An exposed tyrosine on an edge strand, close to the start of the chain, gives this site its character: a broad aromatic face with backbone on either side that can pair with a binder. It belongs to a HigA family antidote from Methylobacterium brachiatum, the antitoxin half of a toxin-antitoxin pair. The binder is a nanobody. Structures and outcomes alike are computed: every change in binding described here is a prediction, and none has been measured.

The target sequence, possibly one domain of the protein, is: MSITYQLENPGHPGGFVRRNILEARNLTVMAAASLLGVTRQALSDFLNEKTALTAELALRIETVFGCSMETLMELQTRFEIANARKHQAEIQSELAAAPRVQEPVDRPEPIVKRAYAIG
The starting nanobody is: QVQLQESGGGLVQAGGSLRLSCAASGHTSSIFAIGWFRQAPGKEREFVGAIYLALGLTSYADSVKDRFTISRDNAKNTVYLEMNNLKPEDTAVYYCAASRKMDIYLTGPSDYDYWGQGTQVTVSS

Predicted complex (target, then binder):
Amino acid sequence: MSITYQLENPGHPGGFVRRNILEARNLTVMAAASLLGVTRQALSDFLNEKTALTAELALRIETVFGCSMETLMELQTRFEIANARKHQAEIQSELAAAPRVQEPVDRPEPIVKRAYAIG
Amino acid sequence: QVQLQESGGGLVQAGGSLRLSCAASGHTSSIFAIGWFRQAPGKEREFVGAIYLALGLTSYADSVKDRFTISRDNAKNTVYLEMNNLKPEDTAVYYCAASRKMDIYLTGPSDYDYWGQGTQVTVSS
């Protein structure tokens, strides 16, 4: 079964973690950083959306708070895609003026293709 | 405990529209997601879609993604399933379900902790 996700105005995962994990538990940034084994500044930068979620931080959040790392990384990916799409017209205009790329030659199709998995 | 009650089912002509409601009561602050499932006679419960309340995210089975919309009314603790361009194959008992699991890959019935009793939707040709 294939599943389509729709997210209007995808936000940075830092805001979700701040509101729905920390504030929901009345945790200070310092207390949460201690629980996660990271510096207060590193956590603060993430929560204030100054830095991207890393897989290591996502795993630490899953381990301590139970929000799956896959969910957190999916939020990060959707945020990055949405931001990139805001500049789509500029990129398309720039590349429409670029030289044409030649088609690939002499590249046989692999016998075994990469499987698509959504998990 | 959380209680869920579906409403809004009925008989509708093919191509028509129907809006189902899922009212939640009890300890609703623990709910991360509300999902919709359907079950036709002789078949297993099939995932239709879900809303992930804190995220503003919805998910849909591809078979319904362009026809069904899930939304909520925060003031009433109610989630809606708007079904448009209904087809006879959409005929089923529709269930809402609630999960406390903080995950967006909640497509199986075992992912959900609380269930409504279901409401019948019948789409005539």
């Amino acid at each position: 079964m294939s599943i389509t996700y729709q997210l209007e105005n995808p936000g940075h995962p830092g805001g979700f973690v701040r509101r729905n994990i920390l504030e929901a538990r009345n945790l200070t940034v310092m207390a949460a950083a201690s629980l996660l084994g990271v510096t207060r500044q590193a956590l603060s930068d993430f929560l204030n959306e100054k830095t991207a979620l890393t897989a290591e931080l996502a795993l630490r959040i899953e381990t301590v708070f139970g929000c799956s790392m896959e969910t957190l990384m999916e939020l990060q990916t959707r945020f990055e895609i949405a931001n990139a799409r805001k500049h789509q017209a500029e990129i398309q205009s720039e590349l429409a003026a670029a030289p044409r790329v030649q088609e690939p030659v002499d590249r046989p199709e692999p016998i075994v293709k990469r499987a698509y998995a959504i998990g | 405990q959380v209680q869920l009650q579906e409403s809004g089912g009925g008989l509708v002509q093919a191509g028509g529209s129907l809006r189902l409601s899922c009212a939640a009561s009890g300890h609703t602050s623990s709910i991360f997601a509300i999902g919709w499932f359907r079950q036709a006679p002789g078949k297993e419960r099939e995932f239709v879609g879900a809303i992930y309340l804190a995220l503003g995210l919805t998910s849909y089975a591809d078979s319904v993604k362009d026809r069904f919309t899930i939304s909520r009314d925060n003031a009433k603790n109610t989630v809606y399933l708007e079904m448009n361009n209904l087809k006879p194959e959409d005929t089923a008992v529709y269930y809402c379900a609630a999960s406390r699991k903080m995950d967006i890959y909640l497509t199986g019935p075992s992912d959900y902790d609380y269930w409504g009793q279901g409401t019948q939707v019948t789409v005539s040709s």

Residues are numbered sequentially along each chain as shown. The tyrosine is the target's Y5, and in the starting design it is met by the binder's Y52, L57 and S59 from CDR2 and by I104 and Y105 from CDR3. Beside it, the binder's T58, Y60 and D62 form backbone-to-backbone hydrogen bonds with the target's Q6, T4 and S2. A second greasy patch centers on the target's F16, touched by the binder's F32 and L55. CDR3 also reaches the helix residues E70, T71 and E74, along with C67 and S68 in the loop before them. The starting design is the first reference.

The first design carries F to M at position 32, in CDR1. It is predicted to bind far more weakly, and the reference stands. F32 lies against the target's F16, ring near ring. Methionine is also greasy but has no ring, so the likely loss is aromatic contact. The model gives no dependable placement for M32, so its new contacts cannot be read.

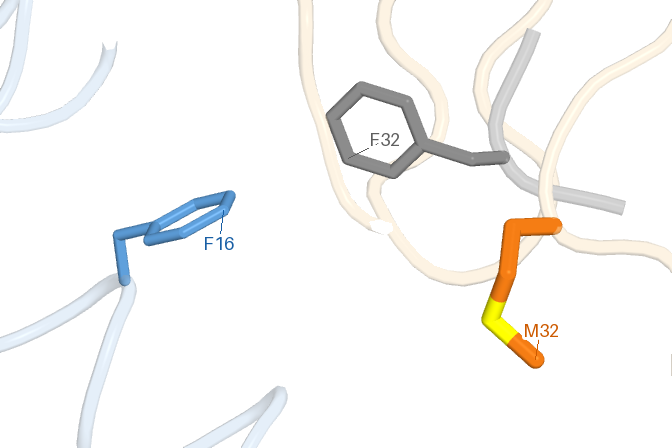
F to M at position 32, old side chain gray and new one orange, with the target's F16 in blue. Only one of the repeated predictions is pictured each time, with dashes for its possible hydrogen bonds; some don't hold up in repeat predictions, and the text doesn't count them.

Next come two mutations together: Y to G at position 52 and I to V at position 104. Predicted affinity decreases sharply, and neither is kept. Y52 rests on the target's Y5, while I104 touches Y5, T71 and E74. Glycine removes a whole side chain and valine trims one slightly, so the cover over Y5 probably thins. The pair does not show how much each mutation contributes, and the modelled pose is too uncertain to settle it.

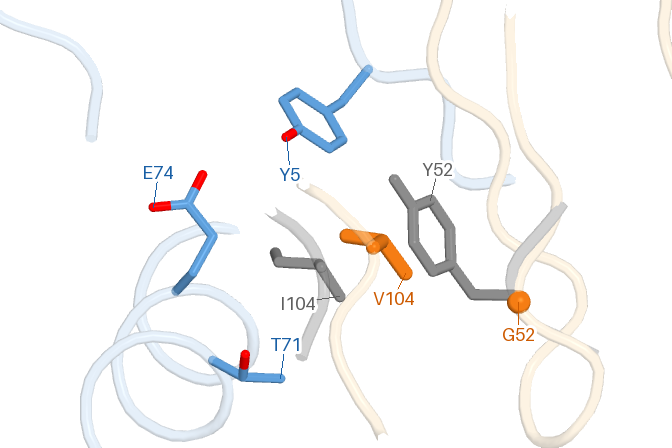
Y to G at position 52 and I to V at position 104, laid onto the reference's pose, with the target's Y5, T71 and E74.

In CDR3, D to L at position 103 is predicted to be strongly deleterious, leaving the reference as it was. D103 hydrogen-bonds to the target's T71. Leucine cannot form such a bond with its side chain, and it brings a greasy group to a polar spot, which is the likely problem. Where L103 ends up is unclear.

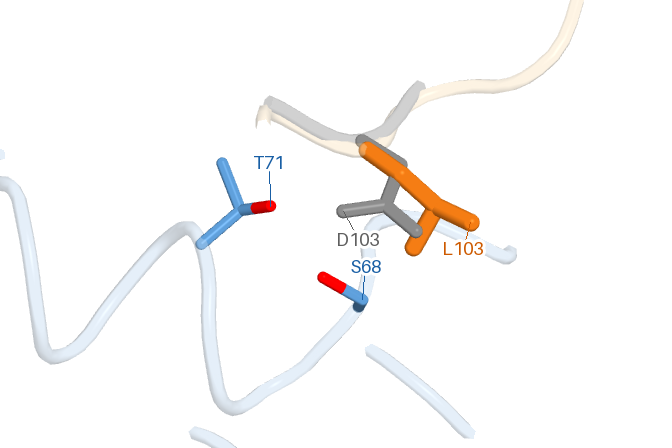
D to L at position 103, laid onto the reference's pose, with the target's S68 and T71.

Another CDR2 pair follows: Y to F at position 52 and L to D at position 57. The modelled interaction gets much weaker, and the reference does not change. Y52 touches the target's Y5, and L57 touches Y5 and L7. Phenylalanine keeps the ring, whereas aspartate puts a charge where a greasy side chain sat. That charge is the more obvious suspect, but the two mutations are not separated, and the new contacts are not reliably modelled.

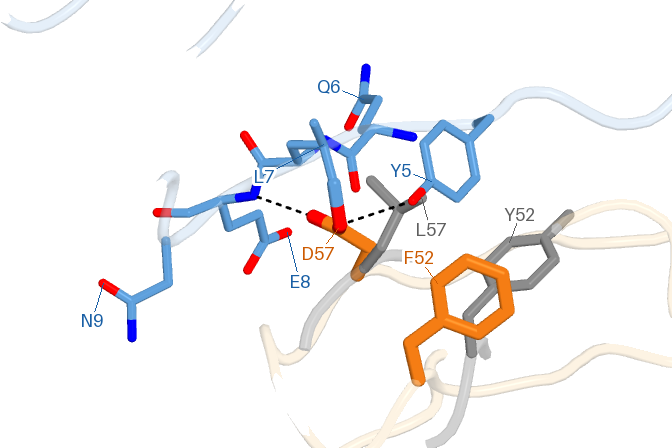
Y to F at position 52 and L to D at position 57, with the target's Y5, Q6, L7, E8 and N9.

The following design combines T to F at position 58 with M to L at position 102. It is predicted to bind more weakly, a clear loss though not among the steepest, and is set aside. T58 bonds to the backbone of the target's Q6 through both its own backbone and its side chain; M102 touches I21 and C67 and pairs through its backbone with S68. Phenylalanine cannot replace the side-chain hydrogen bond, which may account for part of the loss. Leucine's share is unknown, and the pose is again unreliable.

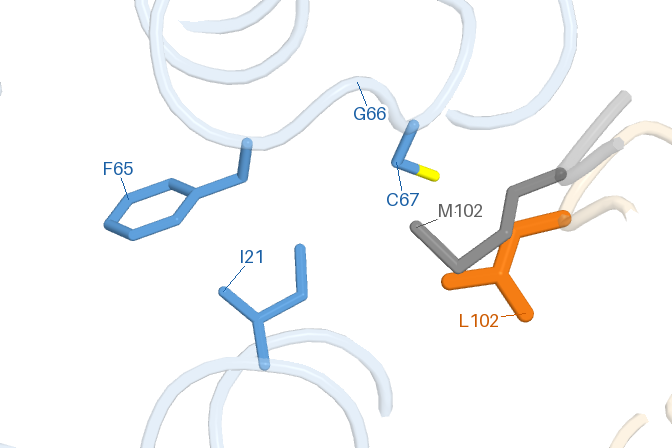
M to L at position 102, with the target's I21, F65, G66 and C67.

Positions 52 and 104 change together again, now Y to Q at 52 and I to F at 104. Predicted binding is greatly reduced, so the reference remains. Glutamine gives up the aromatic surface facing the target's Y5, and phenylalanine is bulkier than the isoleucine that sits among Y5, T71 and E74. Either could hurt; the pair cannot say which, and no trustworthy contacts are modelled for the new residues.

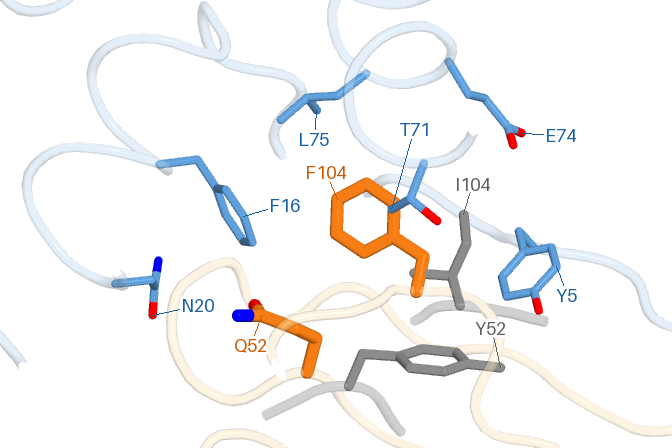
Y to Q at position 52 and I to F at position 104, with the target's Y5, F16, N20, T71, E74 and L75.

Now L to M at position 57 is joined by Y to F at position 105. This design is predicted to bind far more tightly and becomes the new reference, carrying both mutations. M57 still touches the target's Y5 and L7, and F105 still touches Y5 and E70, so both positions stay greasy and keep their partners. Nearby, the binder's D62 gains a hydrogen bond to the backbone of T4, and D103 gains contact and a hydrogen bond with S68. These gains may help, but the credit cannot be divided between the two mutations.

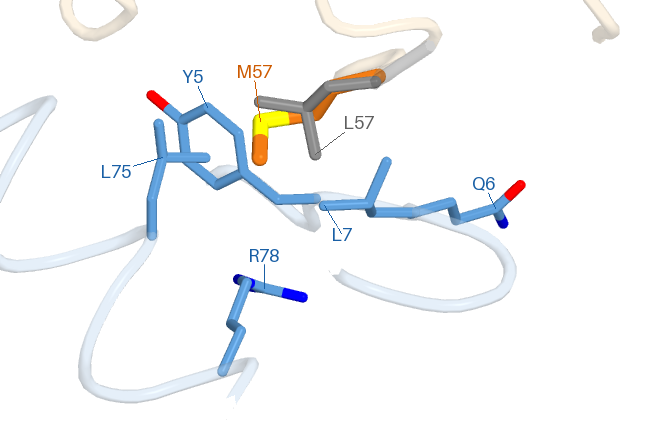
L to M at position 57, with the target's Y5, Q6, L7, L75 and R78.

S to G at position 99, near the start of CDR3, is predicted to be beneficial by a clear margin, and it joins the reference. Neither S99 nor G99 holds a steady contact with the target, so any effect must be indirect. F105 now also touches the target's E74, while D103 loses its hydrogen bonds to S68 and T71. Glycine allows the backbone more freedom, which may let the loop settle better, but the contacts alone do not explain the gain.

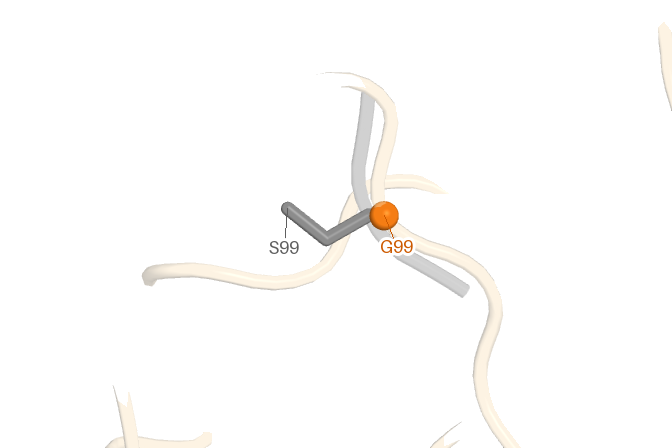
S to G at position 99, with no target residue close enough to be drawn.

Two aromatic residues go at once in the next design: F to G at position 32 and F to I at position 105. Predicted affinity drops steeply, and the reference is retained. F32 covers the target's F16, and F105 touches Y5, E70 and E74. Glycine leaves nothing over F16 and isoleucine has no ring, so lost aromatic surface is a reasonable explanation for the pair. The new arrangement is not modelled reliably.

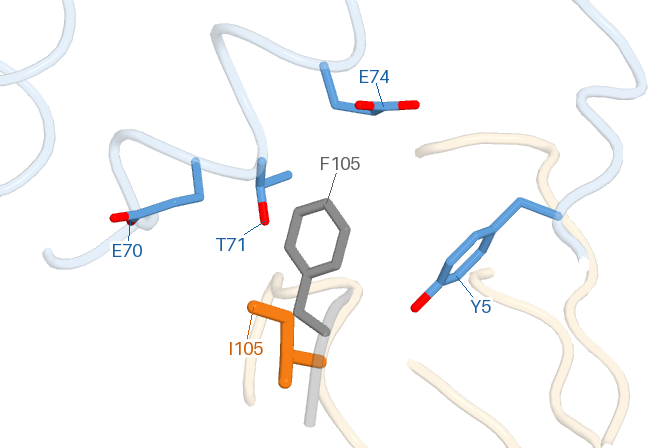
F to I at position 105, with the target's Y5, E70, T71 and E74.

D to L at position 103 returns, this time on the improved reference, and is again predicted to be severely deleterious. It is not kept. D103 now lies against the target's S68 without a hydrogen bond, so a lost bond cannot be the explanation here. A greasy side chain in a polar setting still could be, though L103's own contacts are uncertain.

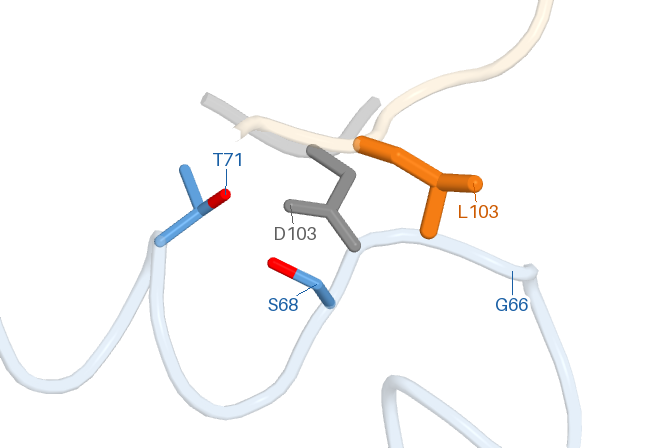
D to L at position 103, with the target's G66, S68 and T71.

With T to I at position 58 and F to I at position 105, the modelled interaction becomes far weaker, and the reference is unchanged. This pose can be read. I58 keeps the backbone pairing with the target's Q6, but I105 touches only E70, losing Y5 and E74. New contacts from L55 to T71 and D62 to I3, plus a hydrogen bond from D103 to S68, do not make up the difference. Losing the ring at 105 is a likely contributor, although the mutation at 58 may add to the harm.

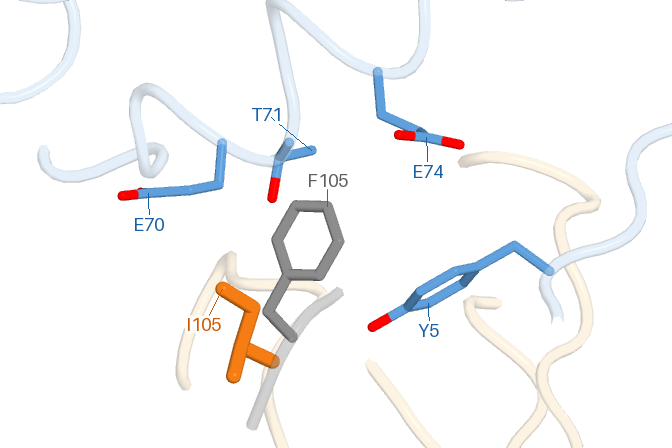
F to I at position 105, with the target's Y5, E70, T71 and E74.

D to N at position 103 is predicted to be neutral, and the reference keeps its aspartate. N103 rests on the target's S68 just as D103 does. Asparagine is close in size and still polar but carries no charge, which suggests that the negative charge itself matters little here.

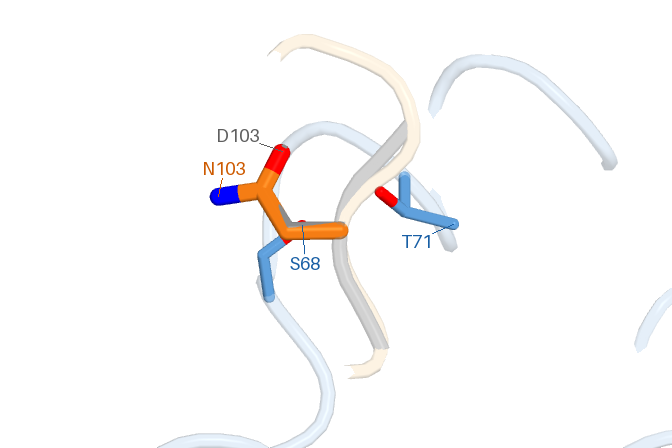
D to N at position 103, with the target's S68 and T71.

Further along CDR3, T to I at position 107 leaves predicted binding essentially unchanged, and it is not carried forward. Threonine and isoleucine both touch the target's I3. The extra greasy surface apparently finds little more to cover.

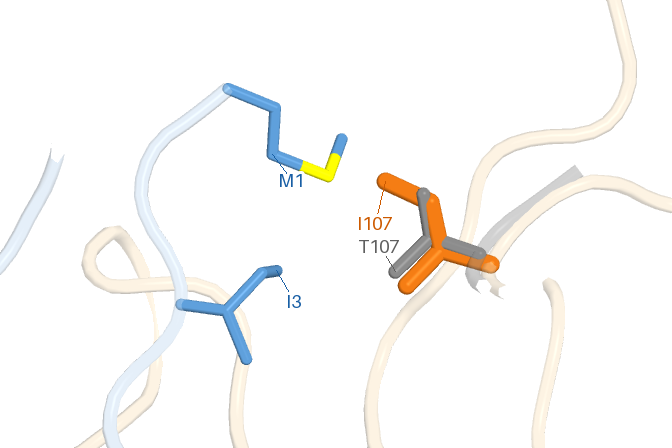
T to I at position 107, with the target's M1 and I3.

M to L at position 102 comes back alongside I to N at position 104. This design is predicted to bind far more weakly and is dropped. M102 touches the target's C67 and pairs through its backbone with S68; I104 sits against Y5, T71 and E74, and its backbone bonds to Y5 and T71. Asparagine swaps a greasy side chain for a polar one, a plausible cost, but leucine's part is not isolated and neither new residue is placed with confidence.

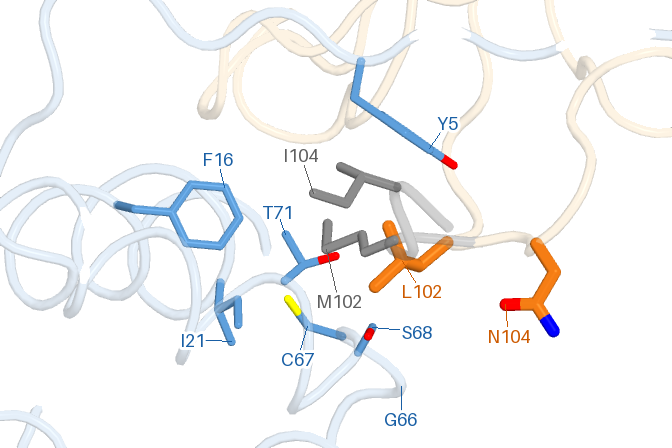
M to L at position 102 and I to N at position 104, with the target's Y5, F16, I21, G66, C67, S68 and T71.

F to L at position 32 and L to V at position 55 both alter the cover over the target's F16. Predicted binding is heavily reduced, and the reference holds. Leucine lacks the ring of F32, and valine is shorter than the leucine that reaches F16 and L75. Together they probably leave the patch poorly filled, though the modelled pose is too unsure to confirm it.

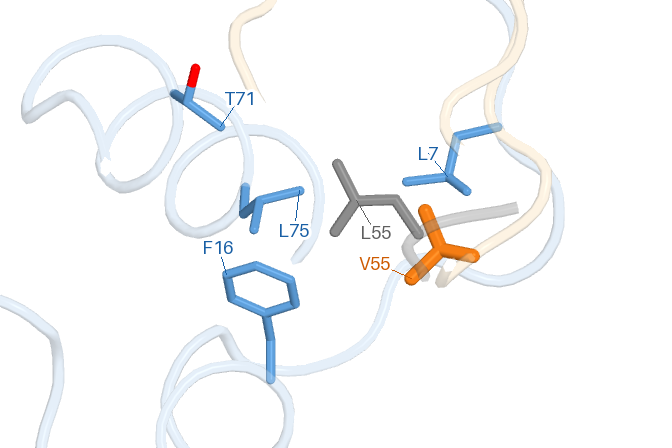
L to V at position 55, laid onto the reference's pose, with the target's L7, F16, T71 and L75.

A to S at position 54, in CDR2, is predicted to make no real difference, so alanine stays. A54 rests on the target's F16, while S54 makes only slight contact with F16 and N20. The two side chains are both small, which may be why the swap is tolerated.

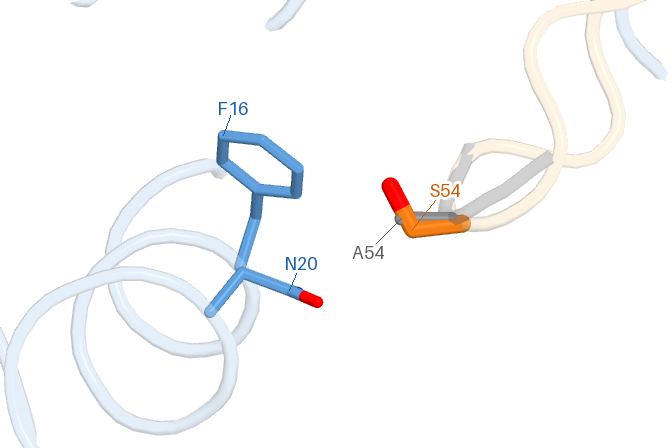
A to S at position 54, with the target's F16 and N20.

Finally, T to I at position 58 is paired with M to F at position 102. Predicted affinity decreases clearly, though not drastically, and neither mutation is adopted. Both backbone pairings survive, I58 with the target's Q6 and F102 with S68. F102 keeps C67 and adds F16 and N20, while D62 gains I3. On contacts alone this looks richer, so they do not explain the loss.

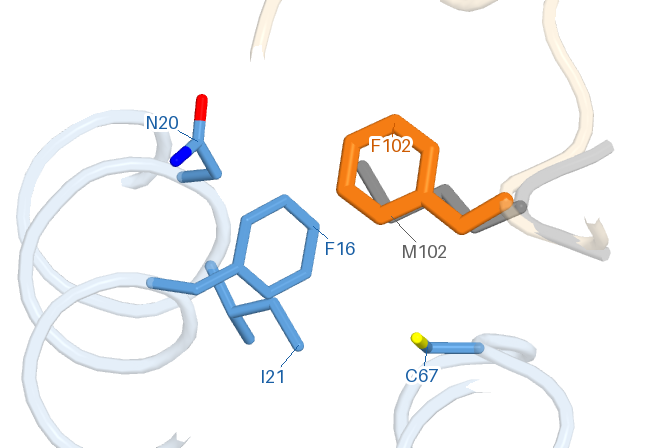
M to F at position 102, with the target's F16, N20, I21 and C67.

The overall best is therefore the reference with L to M at position 57, Y to F at position 105 and S to G at position 99. It is predicted to bind far more tightly than the starting design, through a confidently modelled interface.

The final nanobody is: QVQLQESGGGLVQAGGSLRLSCAASGHTSSIFAIGWFRQAPGKEREFVGAIYLALGMTSYADSVKDRFTISRDNAKNTVYLEMNNLKPEDTAVYYCAAGRKMDIFLTGPSDYDYWGQGTQVTVSS

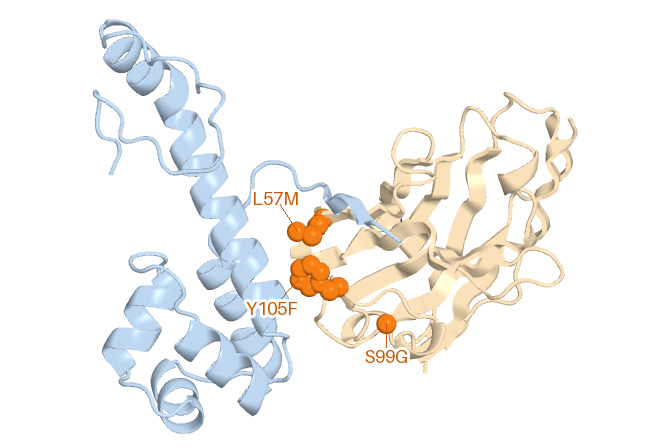
The whole final complex, target pale blue and binder pale orange, with the side chains that differ from the start as orange spheres.

What the predictions favor is a binder that lays greasy and aromatic side chains over the target's Y5 and F16 while its CDR2 strand pairs with the backbone of S2, T4 and Q6. Position 32 wants phenylalanine: methionine alone is costly, and glycine and leucine appear only in costly pairs. Position 105 favors an aromatic ring, with phenylalanine in the best design and isoleucine in two poor ones. Position 57 accepts methionine or leucine, while aspartate there belongs to a strongly weakened pair. Position 103 wants a compact polar side chain, charged or not, and leucine is best avoided.

Other lessons are less certain because the mutations came in pairs. Keeping Y52, L55, T58, M102 and I104 is the safer course, since every design that changes any of them is predicted to be weaker. Positions 54 and 107 tolerate the small changes tried. Glycine at 99 is favored on its own evidence, a reminder that a residue without target contacts can still matter, and the F at 102 shows that added contacts do not guarantee tighter predicted binding.